# Nanobody mutations against a RelE/ParE family toxin

The target was a type II toxin-antitoxin system RelE/ParE family toxin from Sphingosinicellaceae, possibly a single domain of the protein. The site was a largely helical surface of charged and hydrophobic residues, bordered by strand leucines.

Target sequence: MPRLRLTAATRRDLDAIYDHGFVTFGQATADRYAAMLVATAQSLLAFPLMGPEVPGRNPPLRRFSAESHVIYYRPDADGILVTRVLHARMATRGRV

The binder was a 112-residue nanobody, numbered sequentially along its chain rather than by an antibody scheme.

Starting sequence: EVQLVESGGGLVQAGGSLRLSCVASGIKFGPGRMAWYRQPPGNERDWVATISYGLTDYADSVKGRFTVSRDNAKNTLYLQMNSLEPEDTATYYCWDRRYQIWGQGTLVTVSS

Backbone model:
């Protein structure tokens, strides 16, 4: 069965996103936004090649936009590995 | 006051099962990171399992035997422990990342 996996860096990214949302908009909003990010990542299991490749990365790295963030991931035989979740502003600053 | 209170520990024979509970007061659980740790007698506290954002992760020594879950409606974190071994003997603690708090622990003793 294909499965969603997160790197340690991704788990830290989600914690930071959640904490910011919690402080800025309250728990209900932070809960919904976190759920949306996870659901988006889960949906990529059905179509792991849907996100375009990030140029010049080896092994291939893909990206998929979710609201204000970009999910970076690698498909593999067992599903997908999410390597980072970065704010779109940081993604355009050459983070990837 | 914000508190986590573990319960469900006790004495069990090897091969047995226990279900630990961690109930919170003063906070409301969200989807964020919570974990179970254990401290064997005379040793340091070791990580056991994590739940965050609907995903779970386990220490190699407990994979396939332990299951972490969370019921936010009951404000409760659970650890289902199956096929218990004497090496699982420890005080078990729950931990919440957002508030950086620990429970007081619940003792699990697994006898041969």
């Amino acid at each position: 069965m294909p499965r969603l996996r997160l790197t340690a860096a991704t788990r830290r990214d989600l914690d930071a996103i959640y904490d910011h949302g919690f402080v800025t908009f309250g728990q209900a909003t932070a809960d919904r936004y976190a759920a949306m990010l996870v659901a988006t990542a889960q949906s990529l299991l059905a179509f792991p090649l849907m996100g375009p490749e990030v140029p010049g990365r080896n092994p291939p790295l893909r990206r998929f936009s979710a609201e204000s963030h970009v999910i970076y991931y690698r498909p593999d035989a067992d599903g997908i590995l999410v390597t980072r979740v970065l704010h779109a502003r940081m993604a355009t600053r050459g983070r990837v | 006051e914000v508190q986590l209170v573990e319960s469900g520990g006790g004495l069990v024979q090897a091969g047995g099962s226990l279900r630990l509970s961690c109930v919170a007061s003063g906070i409301k659980f969200g989807p964020g990171r919570m974990a179970w740790y254990r401290q064997p007698p005379g040793n340091e506290r070791d990580w056991v399992a994590t739940i965050s954002y609907g995903l779970t992760d386990y220490a190699d020594s407990v994979k396939g035997r332990f299951t972490v879950s969370r019921d936010n409606a009951k404000n409760t974190l659970y650890l289902q422990m199956n096929s218990l071994e004497p090496e699982d003997t420890a005080t078990y603690y729950c931990w919440d990342r957002r508030y950086q708090i620990w429970g007081q622990g619940t003792l699990v003793t697994v006898s041969s």

All structures and outcomes below are model predictions, not experimental measurements. Each trial was compared with the parent sequence, the best design up to that point.

## R98K

R98K in CDR3 was predicted to be tolerated, and the parent sequence was kept. Like arginine, lysine formed a salt bridge with target Asp19 and packed against target Phe22, suggesting that either long, positive side chain suited this position.

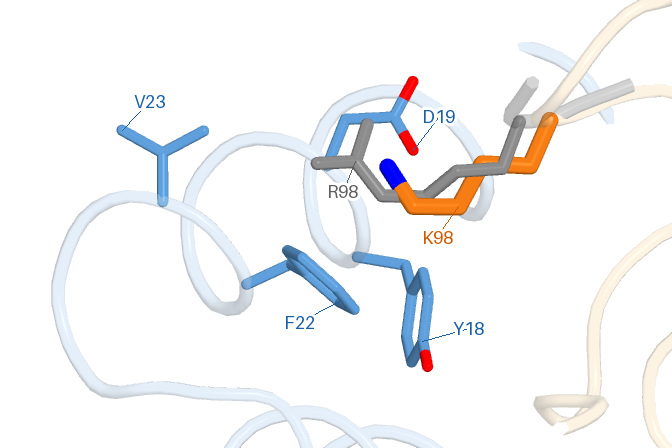
R98K beside target Asp19 and Phe22, with the old side chain in gray, the new one in orange and target residues in blue. The close-ups each come from a single predicted structure, whose polar contacts are dashed; only those that persist from model to model count as bonds in the text.

## R97H and R98T

Predicted binding was weaker with R97H and R98T together in CDR3. Binder Arg97 had formed salt bridges with target Asp15 and Asp19, whereas histidine only hydrogen-bonded to Asp19. Binder Thr98 packed against target Tyr18 and Phe22 but lost the Asp19 salt bridge. The new packing apparently did not compensate for the missing charge.

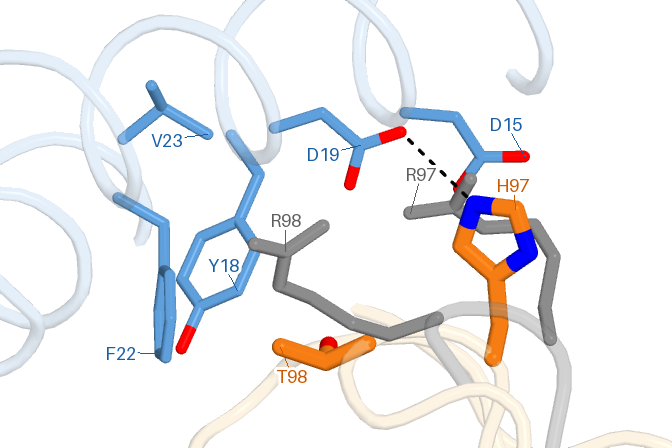
R97H and R98T with target Asp15, Tyr18, Asp19 and Phe22.

## R33K and R97P

Combining R33K in CDR1 with R97P was predicted to be highly damaging. The salt bridge from binder Arg33 to target Asp15 dwindled to a marginal lysine contact, and binder Pro97 made no stable contact. Both mutations loosened the hold on the target's acidic patch, so neither could be blamed alone.

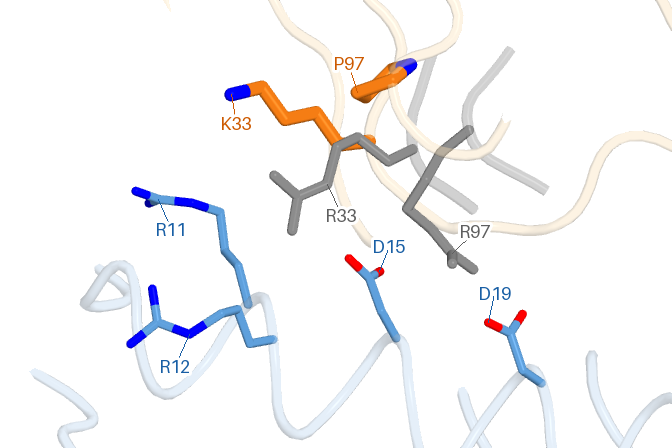
R33K and R97P near target Arg11, Asp15 and Asp19.

## L55W

Predicted affinity fell sharply with L55W in CDR2. Leucine had packed against target Leu4 and Leu6, while tryptophan lay against Leu6 and Arg11. Binder Tyr53 also lost its hydrogen bonds, suggesting that the bulky ring disturbed the neighboring fit.

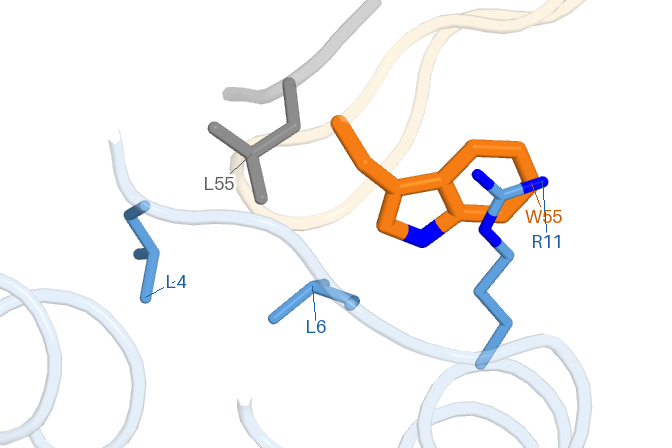
L55W with target Leu4, Leu6 and Arg11.

## R97G

On its own, R97G was predicted to be harmful. Glycine had no side chain to reach target Asp15 or Asp19, and the salt bridge from binder Arg33 to Asp15 also disappeared. Arg97 thus seemed to help position the wider interface.

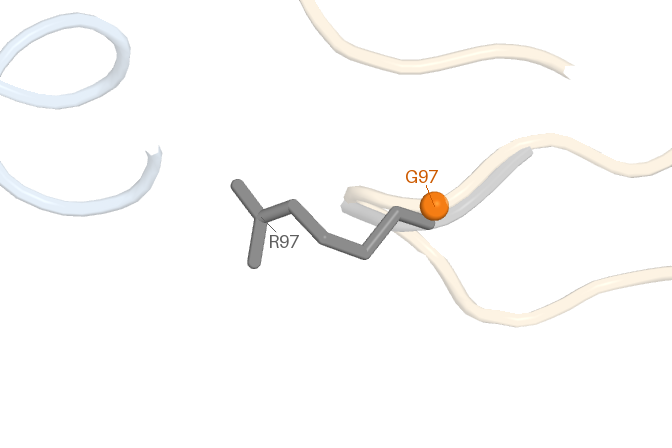
R97G with the old binder overlaid on the new pose and no target residue near enough to be drawn.

## Y53K

Y53K in CDR2 made predicted binding much weaker. Tyrosine had packed against target Leu14, Tyr18 and Ala34 and hydrogen-bonded to Asp15 and the Leu14 backbone. The mutant could not be placed reliably on the target, plausibly because a flexible, charged chain was a poor substitute for a ring on this mostly hydrophobic surface.

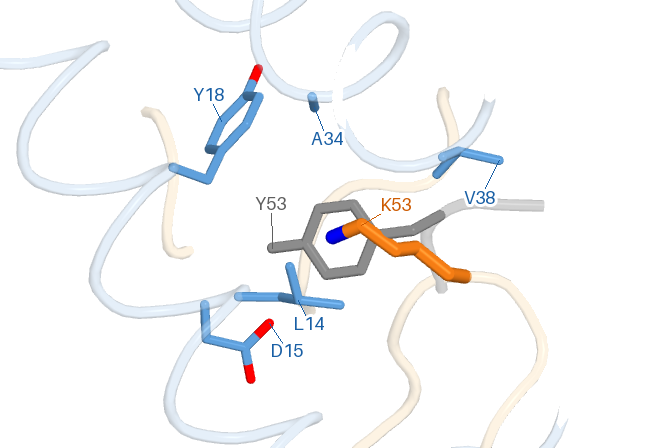
Y53K among target Leu14, Asp15, Tyr18, Ala34 and Val38.

## K28I

K28I in CDR1 was predicted to be harmless but offered no gain, so it was not retained. The hydrogen bond to target Gln27 came from the binder backbone and survived, which probably explained why the side chain mattered little.

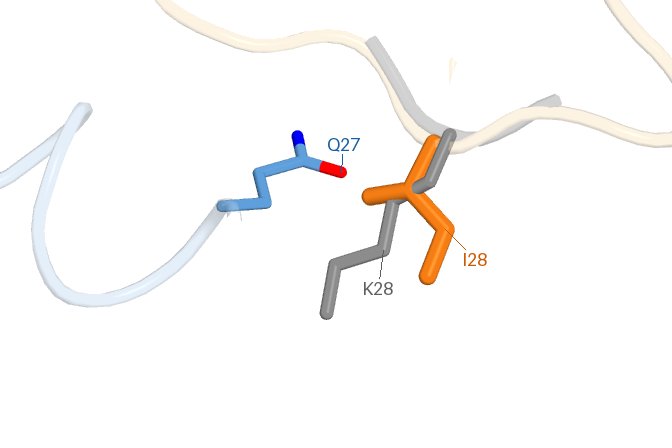
K28I next to target Gln27.

## R33P

The model predicted R33P to be severely damaging. It removed the charge that had paired with target Asp15, and no dependable binding pose emerged. Proline, which is rigid and lacks a backbone NH, may also have distorted the binder.

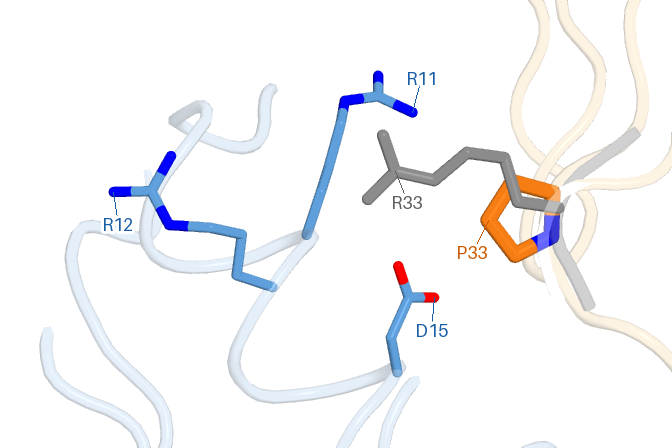
R33P near target Arg11, Arg12 and Asp15.

## D57F and Y99D

With D57F in CDR2 and Y99D in CDR3, predicted affinity fell steeply. Binder Asp57 had formed a salt bridge with target Arg11, while binder Tyr99 only grazed target Phe22. The mutant's placement was uncertain. Losing the salt bridge or adding negative charge near the acidic patch could each have contributed.

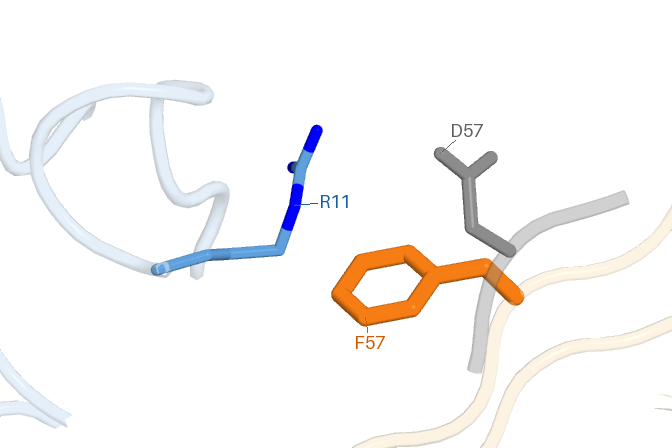
D57F beside target Arg11.

## F29L and Y53F

F29L in CDR1 together with Y53F was predicted to be advantageous, and this design became the parent sequence. Binder position 29 remained in marginal contact with target Gln27. Binder Phe53 gave up the tyrosine's hydrogen bonds but packed against target Leu14, Asp15, Tyr18 and Ala34. The hydroxyl therefore appeared dispensable, although the gain could not be assigned to either mutation.

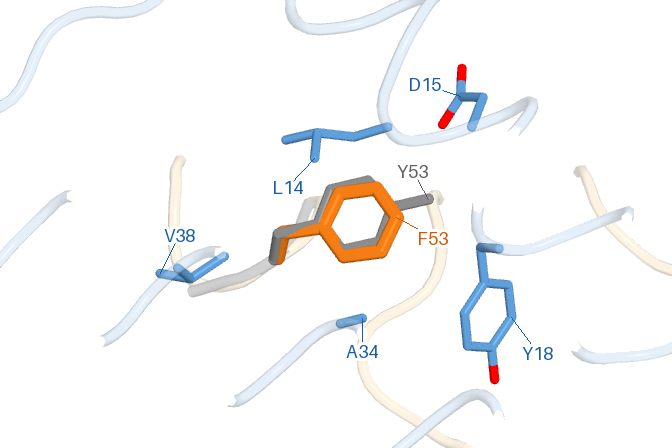
Y53F with target Leu14, Asp15, Tyr18, Ala34 and Val38.

## G30N

G30N in CDR1 led to weaker predicted binding. Glycine had lightly brushed target Tyr18, Gln27 and Asp31. Asparagine packed against Tyr18, while binder Phe53 lost its packing on target Asp15 and gained some on Val38. These contacts did not clearly explain the decline.

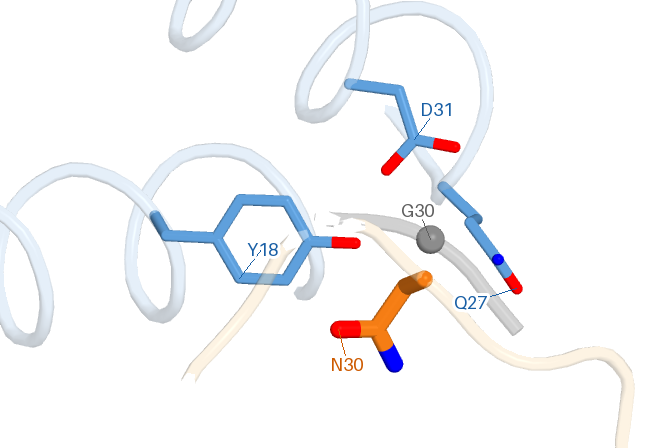
G30N near target Tyr18, Gln27 and Asp31.

## G32Y and R97N

G32Y in CDR1, paired with R97N, was predicted to be very harmful. Where glycine had only skimmed target Tyr18, binder Tyr32 packed against Asp15 and Tyr18 and hydrogen-bonded to Asp19. However, binder Asn97 made no lasting contact, the nanobody shifted, and binder Arg33 lost its salt bridge. The tyrosine's contacts apparently could not replace the charge pairing.

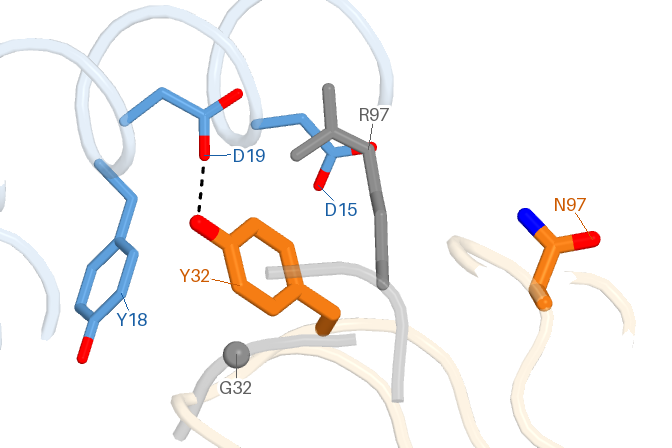
G32Y and R97N with target Asp15, Tyr18 and Asp19.

## R97W

Predicted binding was far weaker with R97W. Tryptophan abandoned the salt bridges to target Asp15 and Asp19 and found no steady contact in their place, suggesting that bulk could not substitute for positive charge.

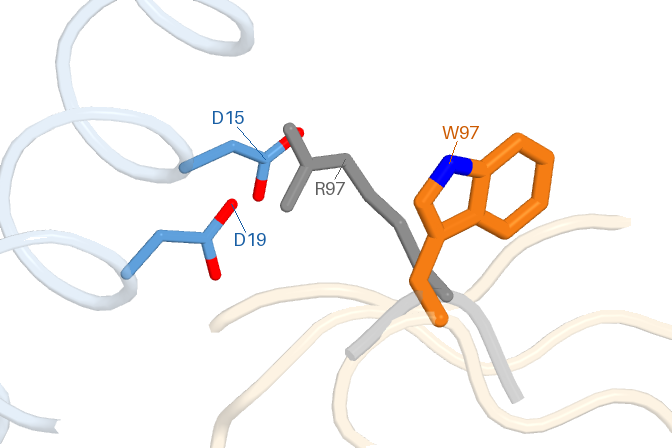
R97W near target Asp15 and Asp19.

## R33K and R97P with Leu29 and Phe53

In the updated parent sequence, R33K with R97P was again predicted to be strongly damaging. Binder Lys33 hardly reached target Asp15, and binder Pro97 stayed disengaged. A new hydrogen bond from binder Ser52 to Asp15 did not appear to offset the lost salt bridges.

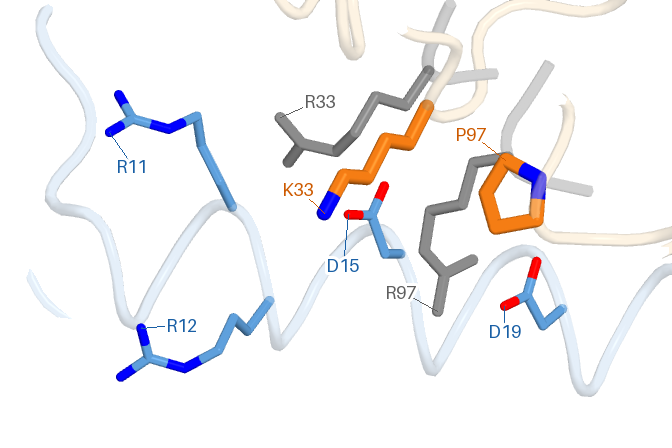
R33K and R97P with target Arg11, Arg12, Asp15 and Asp19.

## K28T and R97Q

K28T with R97Q brought a large fall in predicted affinity. Binder Thr28 kept the backbone hydrogen bond to target Gln27, but neutral binder Gln97 made only a glancing contact with target Asp15. Earlier single mutations pointed to position 97 as the likelier cause, though neither substitution was tested alone.

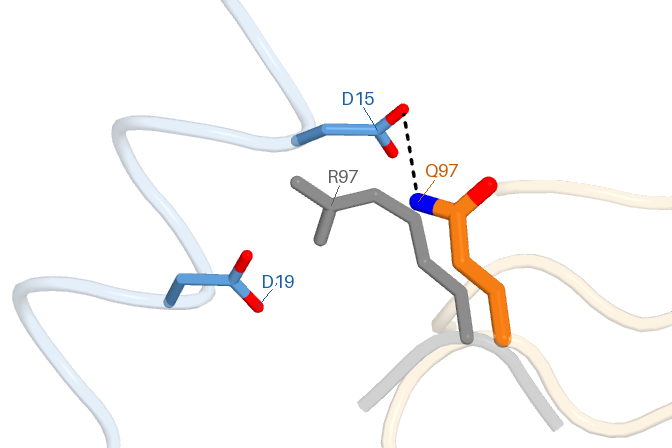
R97Q beside target Asp15 and Asp19.

## P31I

Predicted affinity rose with P31I in CDR1, and the mutation joined F29L and Y53F in the parent sequence. Proline had packed against target Tyr18 and Asp31. Isoleucine packed against target Asp31, Ala34 and Ala35 and made a backbone hydrogen bond to Asp31, while binder Leu55 gained contact with target Val38. The benefit plausibly came from a branched hydrophobic chain covering the small alanines and from the backbone NH that proline lacked.

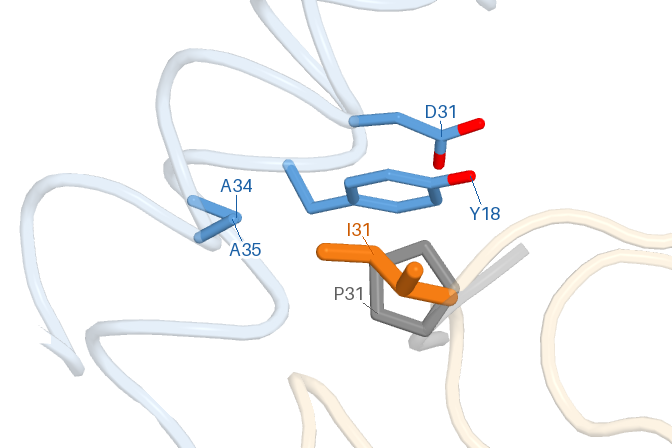
P31I with target Tyr18, Asp31, Ala34 and Ala35.

## L55F and Y99W

The combination of L55F and Y99W was predicted to be harmful. Binder Phe55 touched the same target residues as leucine had: Leu4, Leu6 and Val38. Binder Trp99 turned a slight contact with target Phe22 into packing, but neighboring Arg98 lost its salt bridge to target Asp19. That exchange may have been unfavorable, although the mutations were not tested separately.

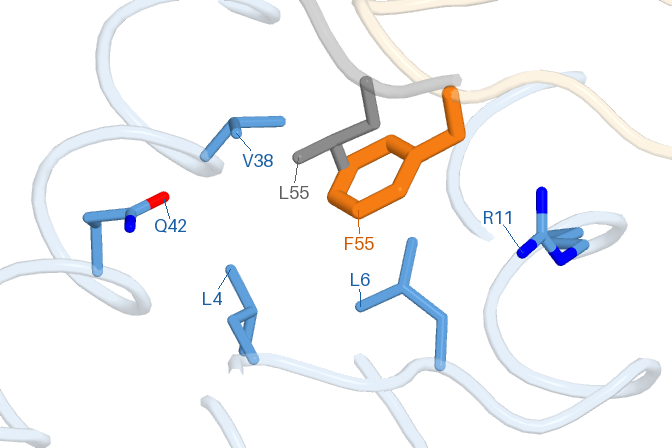
L55F among target Leu4, Leu6, Arg11, Val38 and Gln42.

## L29Y and F53L

L29Y with F53L left predicted binding much weaker, and the model found no reliable placement for the binder. Binder Leu29 had been peripheral, near target Gln27, whereas binder Phe53 had covered target Leu14, Asp15, Tyr18 and Ala34. Leucine may have filled that surface poorly, but an effect of tyrosine on CDR1 could not be excluded.

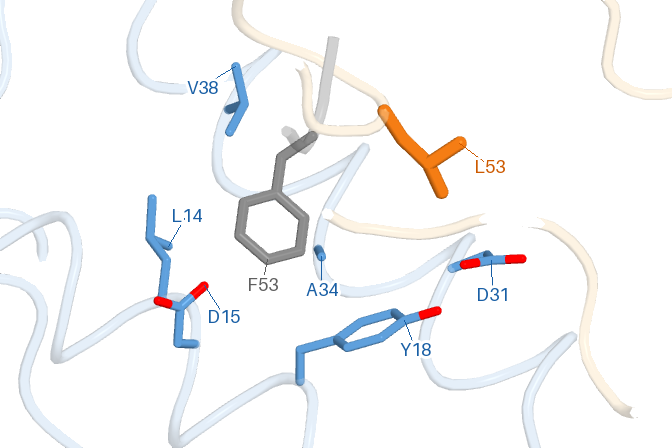
F53L, with the variant overlaid on the earlier design's pose, among target Leu14, Asp15, Tyr18, Ala34 and Val38.

## The resulting design

The best design carried F29L, P31I and Y53F. Its predicted binding was much stronger than that of the starting sequence, and its interface was modelled with confidence.

Final sequence: EVQLVESGGGLVQAGGSLRLSCVASGIKLGIGRMAWYRQPPGNERDWVATISFGLTDYADSVKGRFTVSRDNAKNTLYLQMNSLEPEDTATYYCWDRRYQIWGQGTLVTVSS

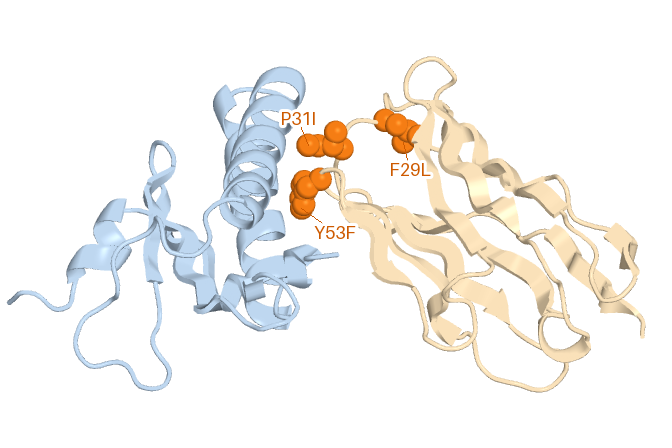
The final complex, with the target in pale blue, the binder in pale orange and side chains differing from the start as orange spheres.

## What the predictions favored

The predictions favored positive charge facing target Asp15 and Asp19: arginine at binder positions 33 and 97, and arginine or lysine at 98. Every design that replaced Arg33 or Arg97 fared worse. Binder Asp57 supplied the opposite charge for target Arg11, although its contribution was never isolated.

Alongside these salt bridges, the models preferred well-fitted hydrophobic side chains: an aromatic ring at binder position 53 over target Leu14, Tyr18 and Ala34, isoleucine at 31 against target Ala34 and Ala35, and leucine at 55 against target Leu4, Leu6 and Val38. Binder position 28 acted through its backbone and accepted either lysine or isoleucine.

The changes to avoid, on these predictions, were lysine at binder position 53, tryptophan at 55, proline at 33, asparagine in place of Gly30, and added packing at the expense of the salt bridges to the target's aspartates.